# Design review: a minibinder for Helicobacter pylori SSB

The target is the SSB domain of the single-stranded DNA-binding protein from Helicobacter pylori, which protects exposed DNA during replication. The site comprises its first β-strand and the neighbouring sheet, where a hydrophobic patch lies among charged and polar residues.

Target sequence: MFNKVIMVGRLTRNVELKYLPSGSAAATIGLATSRRFKKQDGTLGEEVCFIDARLFGRTAEIANQYLSKGSSVLIEGRLTYESWMDQTGKKNSRHTITADSLQFMD

The starting binder has 77 residues: GKVLQNVLIQADFDNKKEGKRALKKFKEIIKSEKGPKMENRRLRFEAAYEVIKEEVDKADDDEPISVSKTVSVLINQ

The binder's first strand pairs with the target backbone at Lys4, Ile6 and Val8. Two helices cover the adjacent sheet, and the second strand reaches target Arg35 and Arg36. All structures and outcomes here come from computation, not measurement. Each variant is compared with the parent sequence, meaning the best design at that point.

## The first helix and the paired strand

R21M leaves predicted binding about the same and is not kept. Binder Arg21, in the first helix, only grazes target Met105, and methionine finds no lasting contact, so the position appears to contribute little.

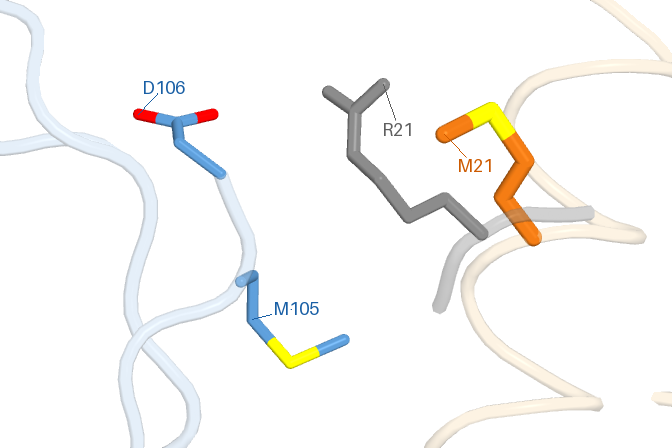
R21M beside target Met105 and Asp106, with the old side chain in gray, the new one in orange and target residues in blue. The close-ups each come from a single predicted structure, whose polar contacts are dashed; some don't hold up in repeat predictions, and the text doesn't count them.

With L8Y/I29K, predicted binding is weaker. In the binder's first strand, Tyr8 keeps leucine's backbone pairing and its contact with target Val5. In the first helix, Lys29 still lies against target Gln103 and adds a hydrogen bond to the backbone of target Leu102. Among the losses elsewhere, binder Phe26 leaves target Val8. Poorer packing may outweigh the added bonding, but neither mutation can be singled out.

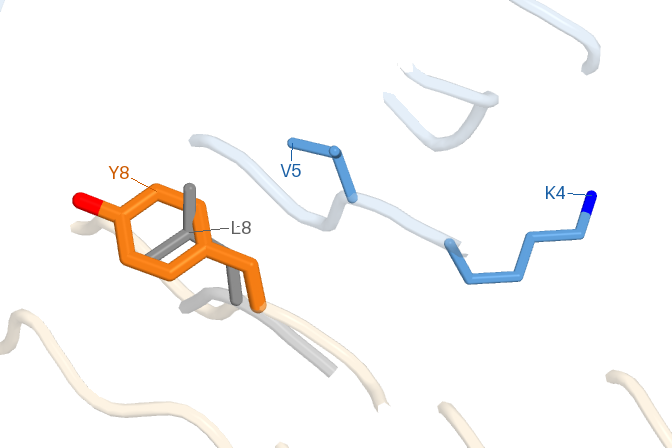
L8Y with target Lys4 and Val5.

Q10S/F13W is expected to hurt greatly. In the parent sequence, Gln10 touches target Met7 and hydrogen-bonds to target Thr33, while Phe13 rests on target Val8. The variant cannot be placed reliably on the target. Serine may be too short or tryptophan too bulky for these first-strand positions.

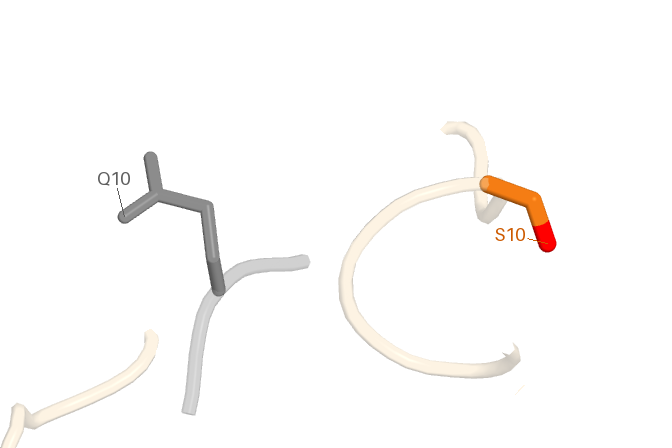
Q10S, with the old binder laid onto the new pose and no target residue near enough to draw.

## The second helix and second strand

R41S/E63D weakens predicted binding. Binder Arg41, in the second helix, forms a salt bridge with target Glu76 and a hydrogen bond to target Ser101, whereas binder loop residue Glu63 has no stable partner. Losing arginine's charge and reach is the likelier cause, although the mutations come together and the modelled arrangement is uncertain.

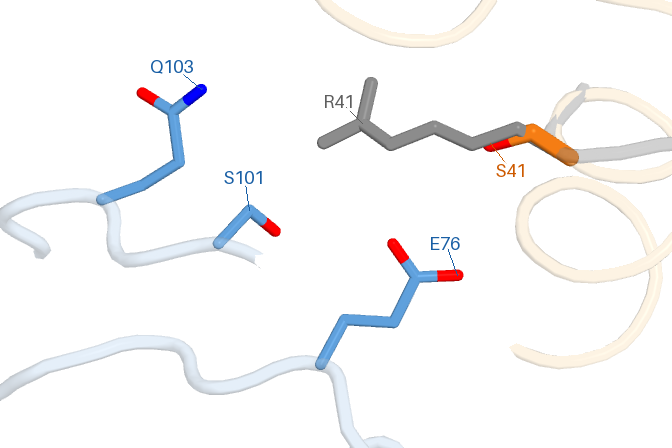
R41S with target Glu76, Ser101 and Gln103.

For R44I/S66Q, predicted binding is stronger, and this variant becomes the parent sequence. Binder Arg44 forms a salt bridge with target Glu76 but also presses its positive charge close to target Lys4. Isoleucine gives up both charge interactions and packs against target Lys4 and Ile6, plausibly a better match for their aliphatic surfaces. On the binder's second strand, Ser66 touches target Arg35 and bonds to the backbone of Arg36, while Gln66 simply rests against that Arg36.

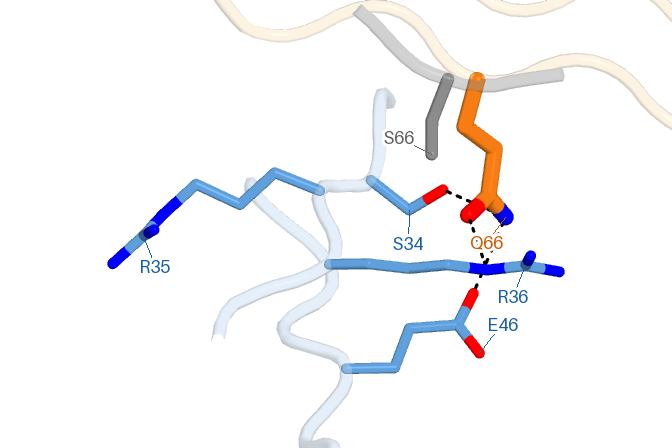
S66Q with target Ser34, Arg35, Arg36 and Glu46.

The reversal I44R is expected to hurt slightly. Arginine recovers the salt bridge to target Glu76, but loses target Ile6 and again crowds target Lys4. This isolates a modest benefit from binder Ile44, which stays, and suggests that a salt bridge may not pay when it brings like charges together.

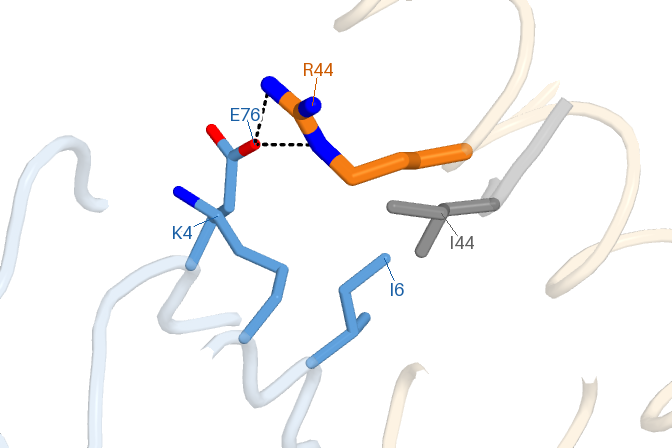
I44R among target Lys4, Ile6 and Glu76.

## The strands and their flanking residues

D12S makes no appreciable difference to predicted binding and is not carried forward. Like aspartate, binder Ser12 pairs with target Val8, touches Thr33 and bonds to the backbone of Ser34, against which it now also packs. The negative charge seems dispensable at this point on the first strand.

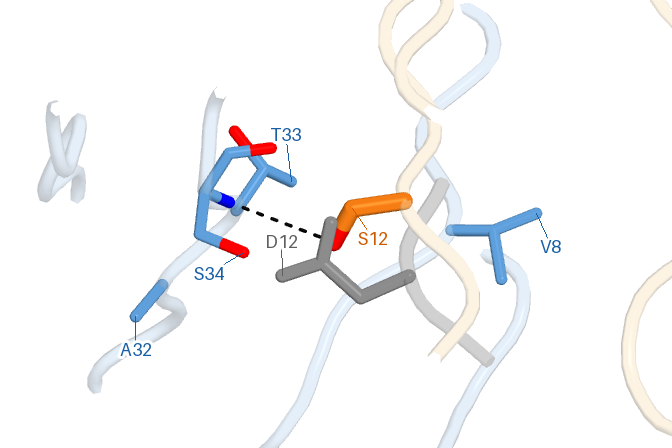
D12S with target Val8, Ala32, Thr33 and Ser34.

Q10A/S68G is predicted to bind about as well as the parent sequence, which is retained. Binder Ala10 loses glutamine's hydrogen bond to target Thr33 but preserves the backbone pairing and the contact with target Met7. Position 68, in the binder's second strand, has no steady partner before or after. Since a short residue is tolerated at position 10, suspicion for the Q10S/F13W result shifts toward tryptophan, without proof.

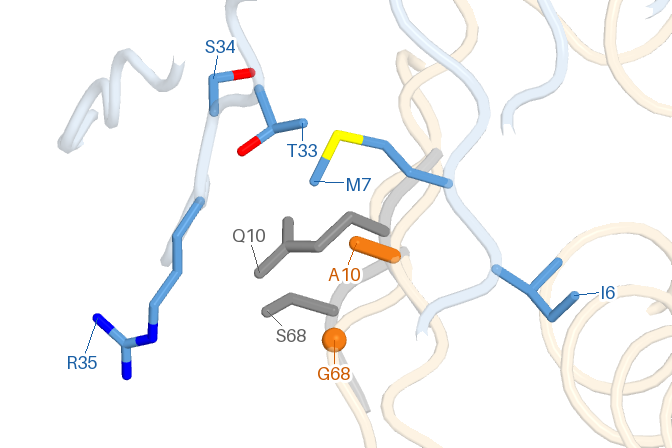
Q10A/S68G with target Ile6, Met7, Thr33, Ser34 and Arg35.

I29S/Q66S makes predicted binding much weaker, and no dependable complex emerges. In the parent sequence, Ile29 lies against target Gln103 and Gln66 against target Arg36. The starting binder docks with Ser66, so lost nonpolar bulk at position 29 is the more plausible explanation.

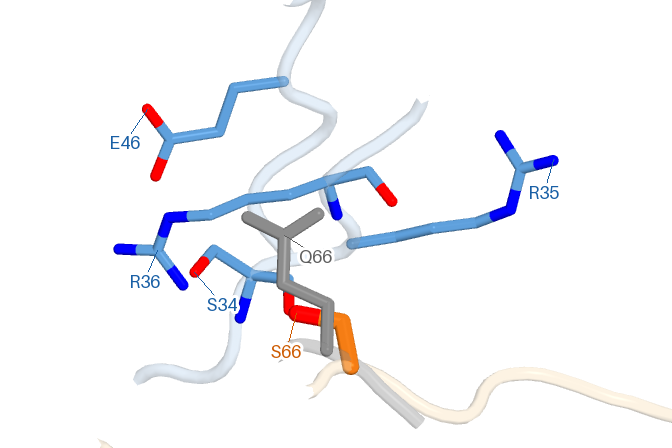
Q66S with target Ser34, Arg35, Arg36 and Glu46.

L8V is expected to help slightly and joins the parent sequence. Both residues pair with the backbone of target Lys4 and Ile6 and touch target Val5, so the contacts do not explain the gain. Valine's preference for β-strands may contribute.

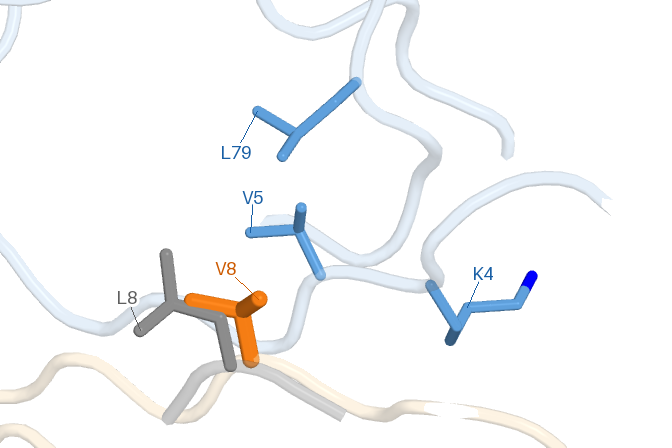
L8V with target Lys4, Val5 and Leu79.

With A22Q/P64I, predicted binding is far weaker. Binder Ala22, in the first helix, only brushes target Met105, as binder loop residue Pro64 does target Arg36. The variant has no trustworthy placement. Glutamine might crowd the helix, or the loop might depend on proline's rigidity, but these faint contacts cannot settle the question.

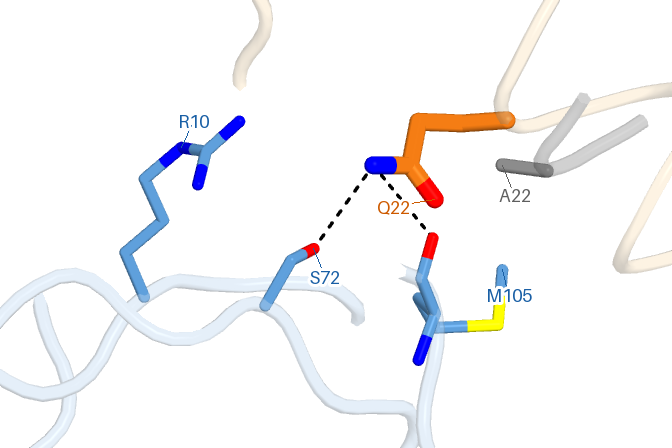
A22Q with target Arg10, Ser72 and Met105.

D12S/E33L strengthens predicted binding, and both mutations are carried forward. Binder Ser12 packs against target Thr33 and Ser34 and keeps the bond to the Ser34 backbone, but lacks aspartate's other hydrogen bonds. Binder loop position 33 has no persistent target contact as either residue. D12S alone is neutral in an earlier parent sequence, which points toward Leu33 or the combination, though the contacts offer no clear reason.

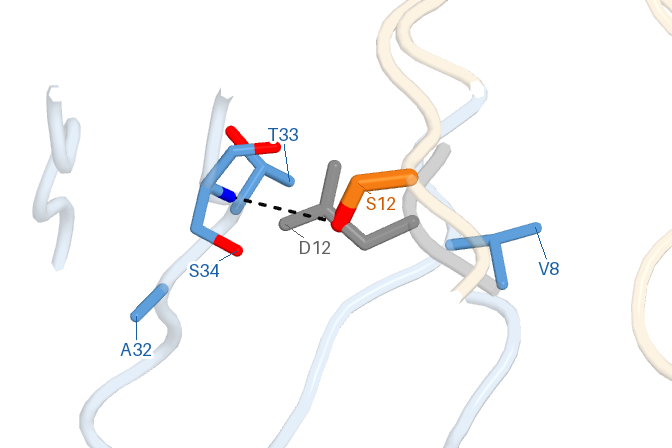
D12S beside target Val8, Ala32, Thr33 and Ser34.

## The first helix against the target's C-terminal end

I29N is expected to hurt. Binder Asn29 keeps isoleucine's contact with target Gln103 and adds a hydrogen bond to it, while some first-strand contacts disappear. Lysine, serine and asparagine here all occur in variants with weaker predicted binding, suggesting that a nonpolar, helix-compatible side chain matters more than extra hydrogen bonding.

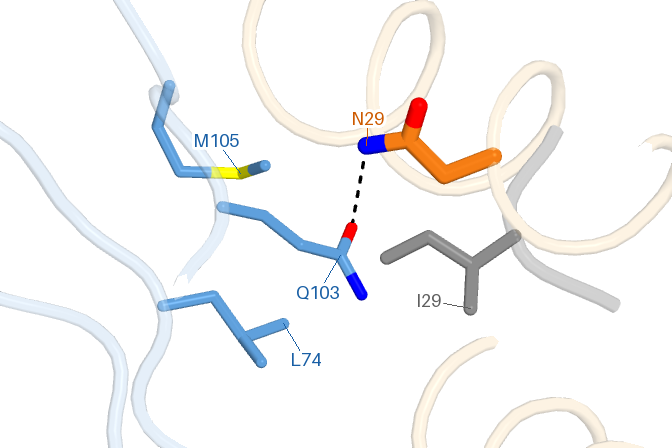
I29N with target Leu74, Gln103 and Met105.

K25R gives slightly weaker predicted binding. Binder Arg25 retains lysine's packing against target Met105 and adds hydrogen bonds to target Gln103 and the Phe104 backbone. Meanwhile, binder Ser12 loses its contact with target Thr33 and its bond to target Ser34, so the local gain may come at the strand's expense.

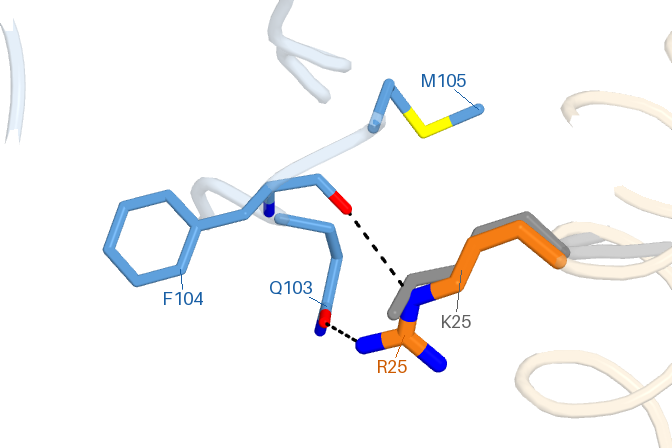
K25R with target Gln103, Phe104 and Met105.

## The middle of the paired strand

V8I/A11D sharply weakens predicted binding and leaves the binder's placement unresolved. In the parent sequence, binder Val8 touches target Asn3 and Val5, and binder Ala11 sits against target Val8. Isoleucine is a conservative replacement, so putting aspartate's charge against a hydrophobic surface is the likelier problem, although it is not tested alone.

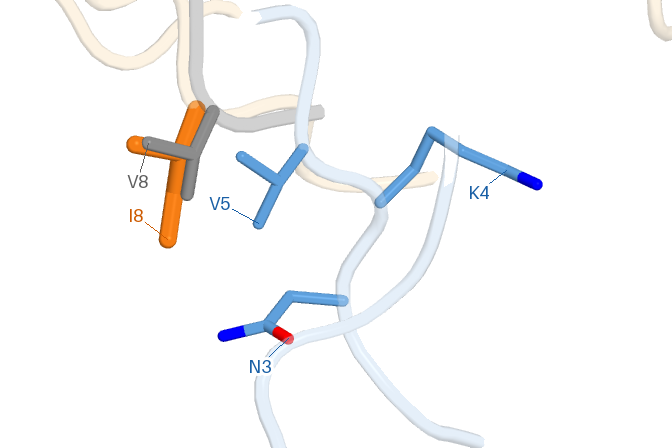
V8I with target Asn3, Lys4 and Val5.

For V8L/E50R, predicted binding is weaker. Binder Leu8 keeps its backbone pairing and target Val5 but loses target Asn3, and binder Asn6 no longer pairs with target Lys4. Position 50, in the binder's second helix, makes no lasting contact with either charge. The result agrees with the earlier small preference for valine, though Arg50 may add to the cost.

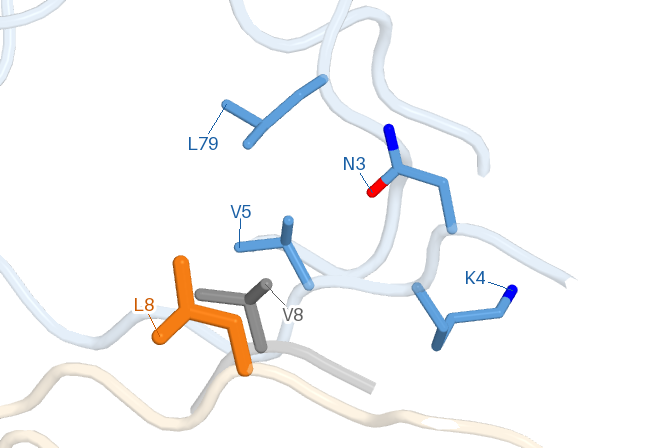
V8L with target Asn3, Lys4, Val5 and Leu79.

V8Q/Q10L is expected to hurt. Binder Gln8 holds its backbone bonds but gives up packing against target Asn3 and Val5, and binder Asn6 again loses its pairing with target Lys4. Binder Leu10 reproduces glutamine's contacts, so the loss plausibly comes from position 8.

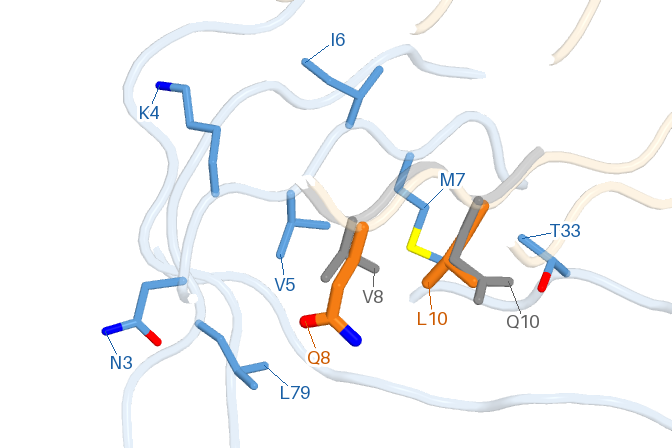
V8Q/Q10L with target residues including Asn3, Val5, Met7 and Thr33.

## The interface as a whole

The best design carries L8V/D12S/E33L/R44I/S66Q. Its predicted binding is far stronger than that of the starting binder, and its interface is modelled with confidence.

Final sequence: GKVLQNVVIQASFDNKKEGKRALKKFKEIIKSLKGPKMENRRLIFEAAYEVIKEEVDKADDDEPIQVSKTVSVLINQ

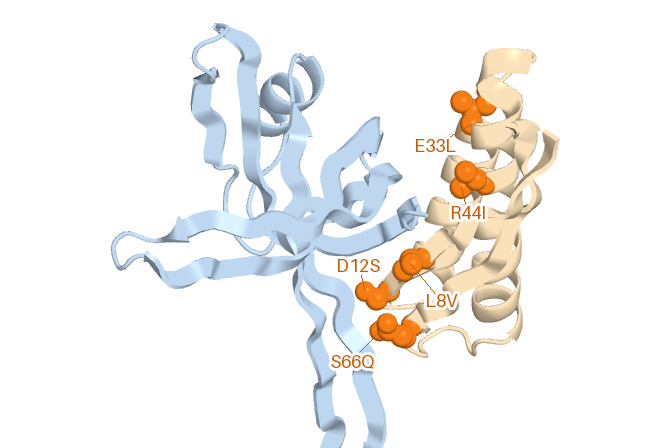
The final complex, with the target in pale blue, the binder in pale orange and side chains that differ from the start as orange spheres.

The predictions favor a binder strand paired with target Lys4, Ile6 and Val8. Along that strand, valine has a slight edge over leucine at position 8, position 10 tolerates alanine, and position 12 needs no charge. Binder Ala11, Phe13, Phe26, Ile44, Phe45 and Ala48 cover the hydrophobic patch of target Ile6, Val8 and Leu74. At the rim, the binder does best with Ile29 against target Gln103, Lys25 against target Met105 and Arg41 opposite target Glu76. Binder Asp14 and Glu18 form salt bridges with target Arg36 and Arg10 respectively, though their importance is untested.

The predictions disfavor polar residues at binder position 29 and, mildly, arginine at position 25 or beside target Lys4. Paired mutations also argue, less directly, against charge at binder position 11, more bulk at 13 or 22, and removing Arg41 or Pro64. Overall, they favor intact strand pairing and close nonpolar packing over additional hydrogen bonds at the rim.